# Designing a nanobody against a GNAT family N-acetyltransferase

A tryptophan on a helix is the landmark of this site, which also spans neighboring strands and loops. The target is a GNAT family N-acetyltransferase from Thermomonosporaceae, possibly a single domain of it, and the binder is a nanobody. All structures and binding effects here are computed rather than measured, so they may be mistaken.

Target sequence: MGDDQRSWTGPGGLRVTAVRLTGAHRVWAEFAGVRGESALLATRDGAFVGRGYYPSVAELGEVIDLAELRMR

Starting nanobody: QVQLQESGGGLVQPGGSLRLSCAASGFNFSSYSMYWVRQAPEKGLEWVSTISPNGDETYYKESVKGRFTVSRDNAKNTLYLQMNSLKPEDAAQYYCATAYHSPSGKPTDYRGQGTQVTVSS

Computed backbone of the complex, before any changes:
């Protein structure tokens, strides 16, 4: 797990984590069409939200309400 | 061992419809999100749709919203993609994929062999 400053929580069990695309993250990011070295991972109660991995905050914001996130 | 088998592809005219199916076994299907992804010649994999484990949340690539509908029947371990108003740009090999994860797995271990969708003008 990375630095705790790089994760956020929201309502309904929502969690967003900034992750490096290595190991298992790289595998599932490929299904999400996300390439590169890092991404934002969004889950709700452990299940992927949308495509799960997002290359930018802008793309993540199309799926969730960013104003409801709180830094951990 | 994960097994995913897509079916239902074929040749259709622009504006036509197809319904894809994906039969799943070898993992607890109802516990995992499922994806539809596609690949056109000379292009990488493109995400199309995601559905939550119980089917109550669905997500779509912007260009297919309003035309495609993903659904699942957890009693039959089957994932579906209803494709309406098909366009030439939708032509691709379509794969279902699972959010079931393994520490050492490769992406091809978690998707099927695909079904071809061809849209003729």
């Amino acid at each position: 797990m990375g630095d705790d400053q790089r994760s956020w929580t929201g309502p309904g069990g929502l969690r967003v984590t900034a992750v490096r695309l290595t190991g298992a993250h790289r595998v599932w990011a490929e299904f999400a069409g996300v390439r590169g070295e890092s991404a934002l991972l969004a889950t709700r109660d452990g299940a992927f939200v949308g495509r799960g991995y997002y290359p930018s905050v802008a793309e993540l914001g199309e799926v969730i309400d960013l104003a409801e996130l709180r830094m951990r | 061992q994960v097994q995913l088998q897509e079916s239902g592809g074929g040749l259709v005219q622009p504006g036509g419809s197809l319904r894809l199916s994906c039969a799943a076994s070898g993992f607890n299907f109802s516990s995992y999100s499922m994806y539809w992804v596609r690949q056109a010649p000379e292009k990488g994999l493109e995400w199309v749709s995601t559905i939550s484990p119980n089917g109550d949340e669905t997500y779509y690539k912007e260009s297919v919203k309003g035309r495609f509908t993903v659904s699942r029947d957890n009693a039959k371990n089957t994932l579906y993609l209803q494709m309406n108003s098909l366009k030439p740009e939708d032509a691709a090999q379509y794969y279902c994929a699972t959010a079931y994860h393994s520490p050492s797995g490769k992406p091809t271990d978690y998707r099927g062999q695909g079904t071809q969708v061809t849209v003729s003008s």

Numbering runs sequentially along each chain, not by an antibody scheme. Every edit is in the nanobody, and each mutant is compared with the parent sequence, the best design up to that point.

1. What does P107→F do in CDR3, the third binding loop? Result: the modelled interface improves, and the edit is carried forward. Proline lies against target V27, E30 and F31. With phenylalanine the pose shifts, and the ring settles among target A24, H25, W28 and F48, a largely aromatic patch that plausibly suits a larger hydrophobic group. Binder Y35 also trades target F31 for W28 and gains hydrogen bonds to the backbone of G50 and G52.

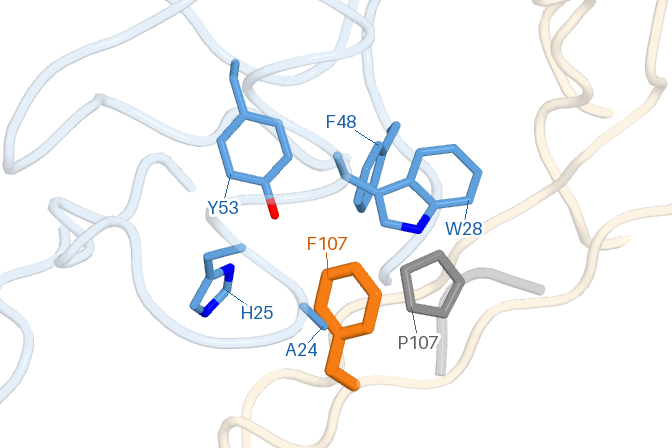
P107→F near target A24, H25, W28 and F48, with the old binder laid onto the new pose (old side chain gray, new orange, target blue). The close-ups each come from a single predicted structure, whose polar contacts are dashed; only those that persist from model to model count as bonds in the text.

2. How does A99→N, also in CDR3, fare? Result: it is predicted to weaken binding greatly. Alanine's methyl group rests on target W28 and F48, whereas the mutant cannot be placed reliably. Asparagine is probably too large or too polar for the space beside those rings.

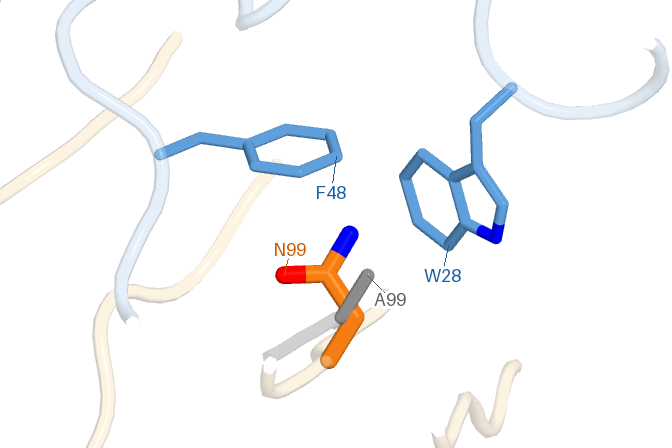
A99→N beside target W28 and F48.

3. What about Y35→L + A99→F, in CDR1 and CDR3? Result: this mutant is a much poorer predicted binder. The parent's Y35 touches target W28, F48 and R51 and hydrogen-bonds to the backbone of G50, R51 and G52. Leucine's side chain cannot make those bonds, and phenylalanine may crowd alanine's place. No dependable pose emerges, and either edit could be responsible.

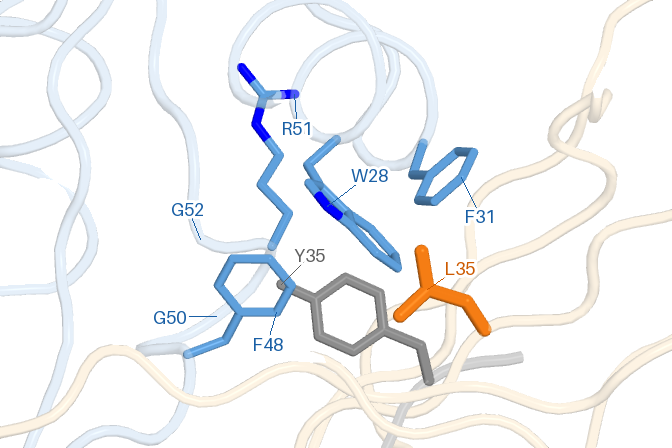
Y35→L with target W28, F31, F48 and G50 to G52.

4. What follows from Y59→R + H101→Y, in CDR2 and CDR3? Result: the pair is computed to be highly favorable, and both edits join the parent sequence. Binder Y101 keeps histidine's contact with target L41 and its backbone hydrogen bond to G46, while adding packing on T17, H25 and T43 and a hydrogen bond to Q5. Binder R59 leaves tyrosine's partners, target G50 and V63, and only grazes F31, A32 and R51. The pose shifts too, bringing binder Y32 onto target A47 and binder W47 onto target F31. The longer reach of Y101 is a tempting explanation, but neither edit is tested alone.

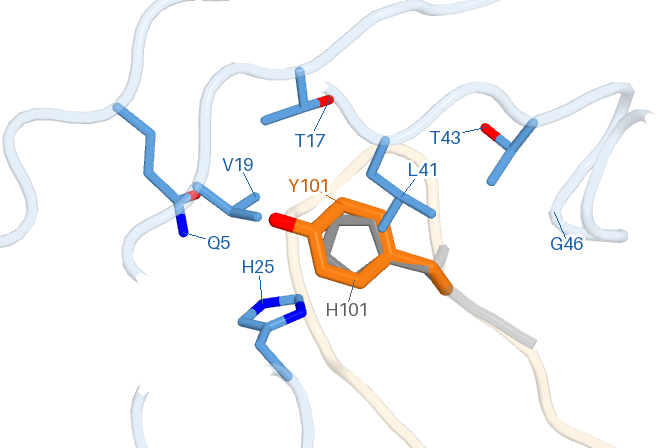
H101→Y among target Q5, T17, H25, L41, T43 and G46.

5. How does the interface respond to Y35→F + Y100→E, in CDR1 and CDR3? Result: the modelled interface deteriorates sharply. Binder F35 lacks the hydroxyl but still meets target W28 and F31, and adds F48. Binder E100 hardly reaches target G46, where tyrosine rests, and binder Y101 loses target T43. Looser CDR3 packing may contribute, though the two edits cannot be separated.

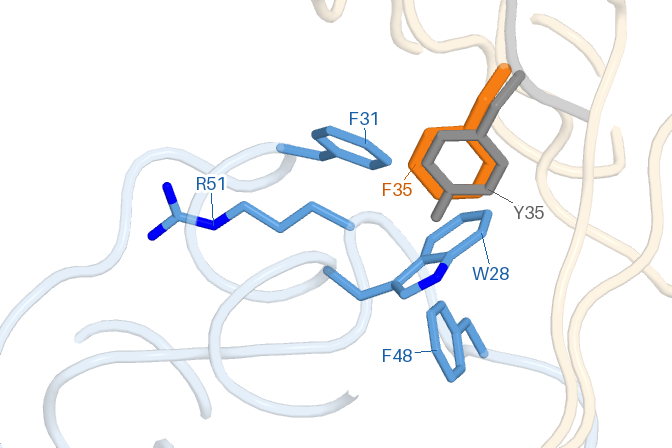
Y35→F near target W28, F31, F48 and R51.

6. And Y35→I on its own? Result: it is computed to be unfavorable. Isoleucine touches target W28 and F31 as tyrosine does, but a branched side chain may fit them less well than a flat ring. Binder R59 also comes close to target R51, a potentially repulsive pairing of positive charges.

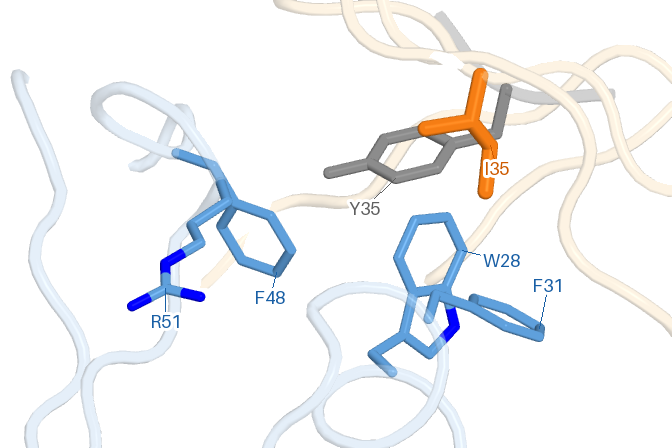
Y35→I near target W28, F31, F48 and R51.

7. What happens with F107→W in CDR3? Result: binding is predicted to weaken substantially. Tryptophan retains target A24, H25, W28 and F48, so its own contacts do not explain the drop. Elsewhere, binder Y101 loses target T43 and binder R59 approaches the like-charged target R51, hinting that the bigger ring disturbs the wider fit.

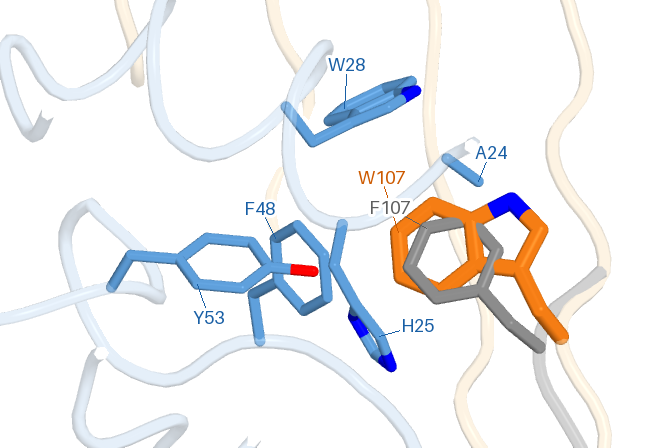
F107→W among target A24, H25, W28, F48 and Y53.

8. Where does the CDR3 pair T98→I + F107→V lead? Result: to a far poorer predicted binder. In the parent sequence, T98 merely brushes target W28, while F107 occupies the aromatic patch. The mutant has no trustworthy pose. Valine may be too short for the patch, or isoleucine may disturb the loop.

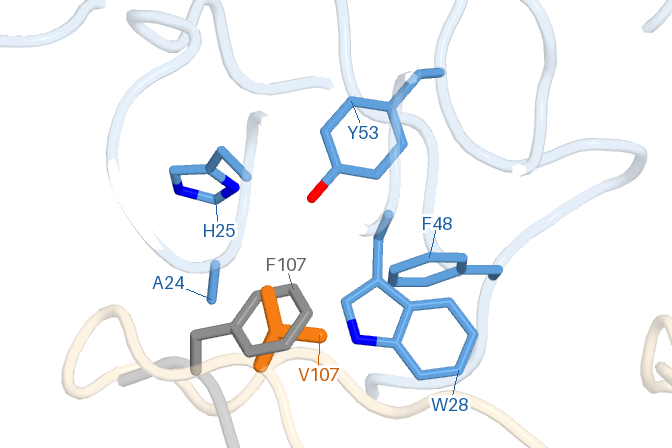
F107→V among target A24, H25, W28, F48 and Y53.

9. What is the effect of S33→T + D109→E, in CDR1 and CDR3? Result: predicted binding is essentially unchanged, and the parent sequence stays. Where serine only skims target F48 and G50, threonine hydrogen-bonds to the G50 backbone. Either acid at binder position 109 packs against target W28 and hydrogen-bonds to it. Any gain may be offset as binder A97 loses target W28 and binder Y101 loses target T43.

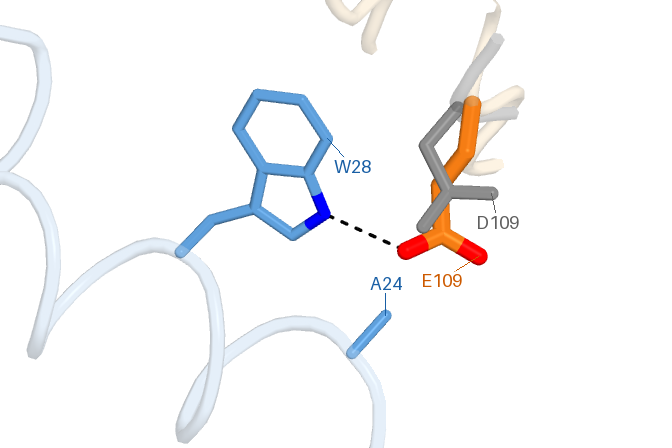
D109→E beside target A24 and W28.

10. How do the adjacent CDR3 edits F107→L + T108→E fare? Result: they are predicted to strengthen binding, and both are kept. Leucine meets the same target residues as phenylalanine, A24, H25, W28 and F48, so this patch does not require an aromatic partner. Binder position 108 has no stable target contact before or after. The contacts reveal neither the reason for the gain nor which edit supplies it.

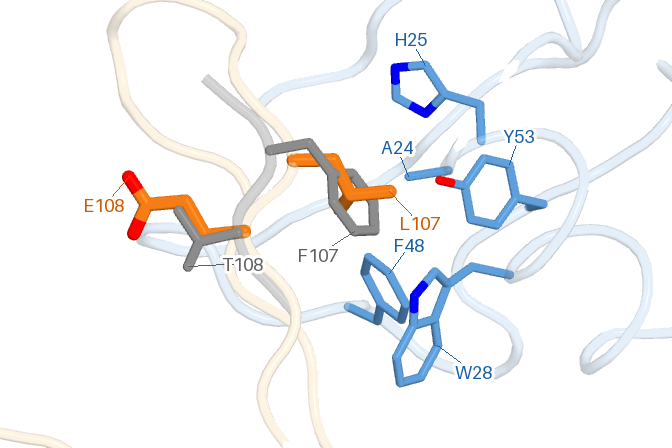
F107→L + T108→E with target A24, H25, W28, F48 and Y53.

11. What comes of S33→V + Y100→Q, in CDR1 and CDR3? Result: the combination is computed to be strongly unfavorable. The parent's S33 lies lightly against target F48 and G50, and its Y100 covers target G46. With no reliable pose for the mutant, the cause is uncertain. Glycine exposes backbone on which a ring can lie, and glutamine may be a poor substitute there.

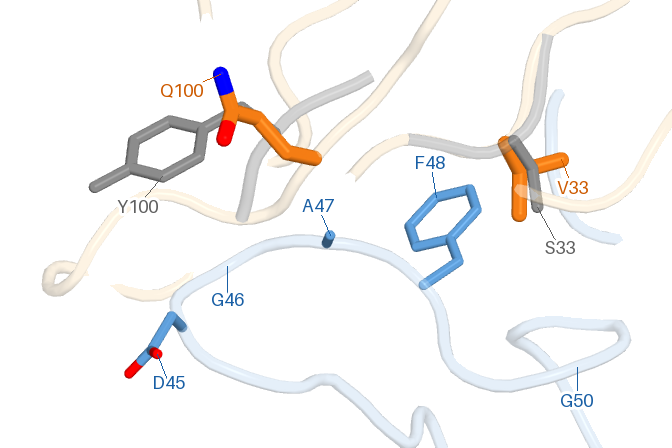
S33→V + Y100→Q laid onto the earlier design's pose, near target G46, A47, F48 and G50.

12. What about A99→L + L107→R, both in CDR3? Result: predicted binding weakens steeply. Both original side chains touch target W28 and F48, and the mutant finds no convincing placement. Leucine may overfill alanine's space, while arginine would bring a charge into a mostly nonpolar patch.

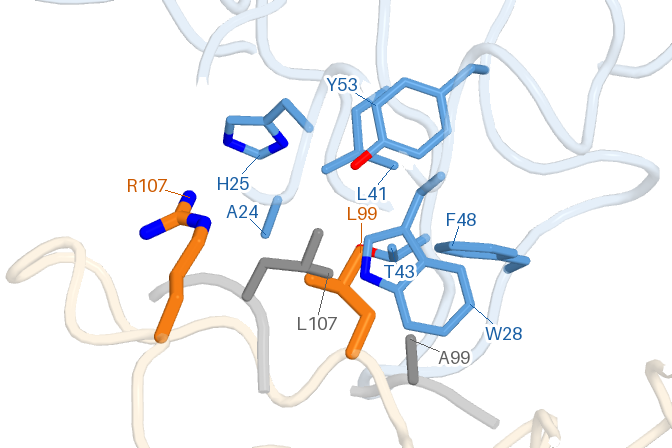
A99→L + L107→R with target A24, H25, W28, L41, T43 and F48.

13. What does L107→Y do alone? Result: it gives a much poorer predicted binder. Leucine's packing on target A24, H25, W28 and F48 gives way to an uncertain pose. Because phenylalanine is accommodated here in an earlier parent, the added hydroxyl is a likely cause, through its bulk or the cost of burying it.

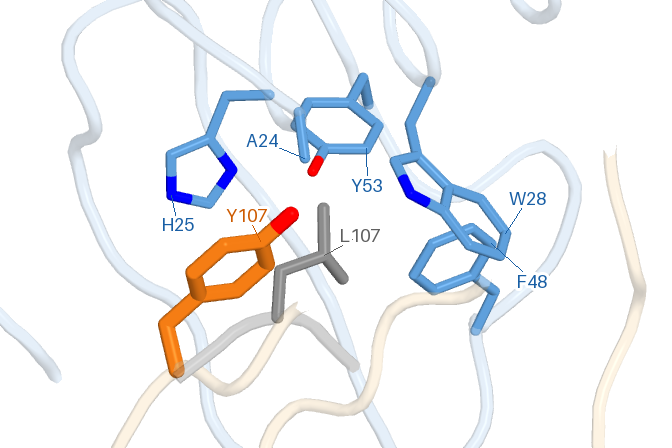
L107→Y among target A24, H25, W28, F48 and Y53.

14. How does Y35→D + G105→A, in CDR1 and CDR3, compare? Result: it is computed to be very unfavorable. The parent's Y35 leans on target W28 and F31, and its G105 just reaches target R15. The mutant cannot be positioned with confidence. A short, charged aspartate seems ill suited to those rings, although replacing a flexible glycine could also strain CDR3.

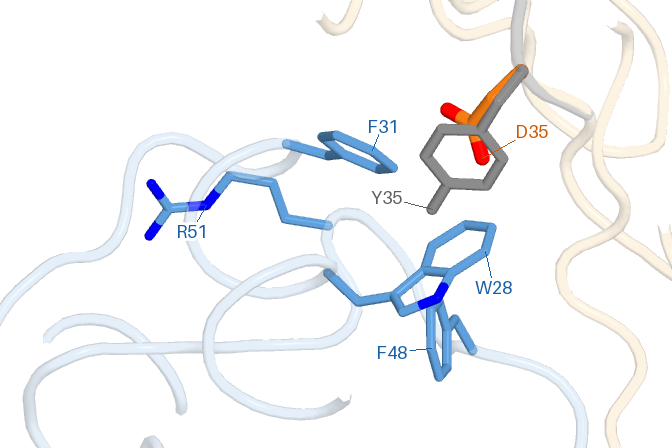
Y35→D laid onto the earlier design's pose, near target W28, F31, F48 and R51.

15. What happens with Y32→F + S102→N, in CDR1 and CDR3? Result: the modelled interface holds about level, and neither edit is adopted. Both rings at binder position 32 rest on target A47, so the hydroxyl appears dispensable. Binder position 102 goes from grazing target R15 to making a backbone hydrogen bond with it, and binder Y101 also reaches that arginine. Added contacts need not make a better design.

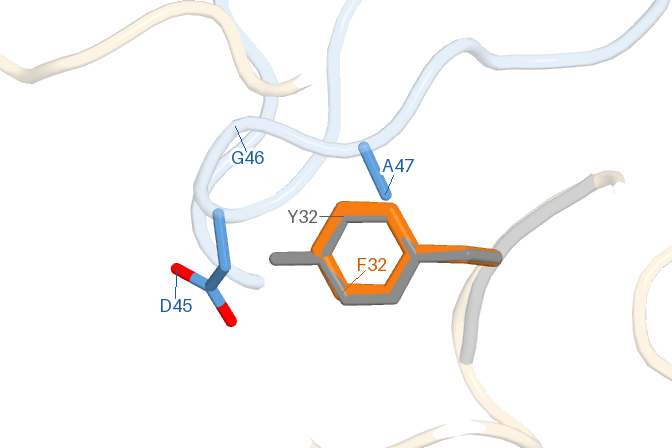
Y32→F beside target D45, G46 and A47.

16. What follows from Y101→H + D109→E in CDR3? Result: this is a comparable predicted binder, so the parent sequence stands. Histidine gives up target Q5 and H25 but keeps T17, L41, T43 and the backbone bond to G46. Binder E109 retains target W28 and adds A24. Either glutamate compensates, or tyrosine's extra contacts matter less than mutant 4 might suggest.

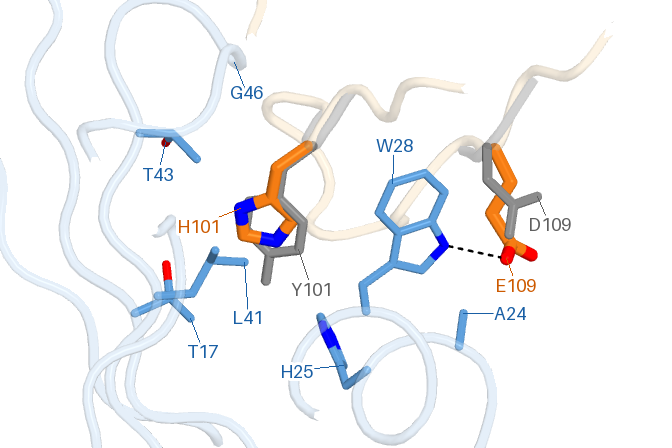
Y101→H + D109→E with target T17, A24, H25, W28, L41, T43 and G46.

The best design overall is mutant 10, a far better predicted binder than the start, with a confidently modelled interface. Relative to the starting nanobody, it carries Y59→R + H101→Y + P107→L + T108→E.

Final sequence: QVQLQESGGGLVQPGGSLRLSCAASGFNFSSYSMYWVRQAPEKGLEWVSTISPNGDETRYKESVKGRFTVSRDNAKNTLYLQMNSLKPEDAAQYYCATAYYSPSGKLEDYRGQGTQVTVSS

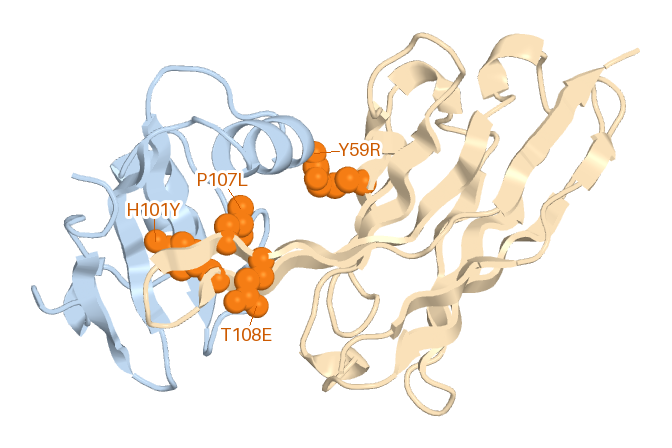
The whole final complex, with the target pale blue, the binder pale orange and side chains that differ from the start as orange spheres.

The predictions favor a binder that surrounds target W28 with closely fitted side chains. That means a medium-sized hydrophobic residue at 107, with leucine alongside E108 faring best, a small alanine at 99, and aspartate or glutamate at 109 to hydrogen-bond to the tryptophan. Tyrosine is preferred at binder position 35, where it bridges target W28 and F31. Target F31 also meets the binder's framework residues V37 and W47, and its backbone accepts a hydrogen bond from binder R59. At binder position 101, tyrosine, or histidine together with E109, covers the target's strands and bonds to G46 through the backbone.

The predictions disfavor tryptophan or tyrosine at binder position 107, asparagine at 99 and isoleucine at 35. On the less direct evidence of paired edits, they also argue against valine or arginine at 107, bulky residues at 99, other replacements for Y35, and exchanging the ring of Y100 for glutamate or glutamine.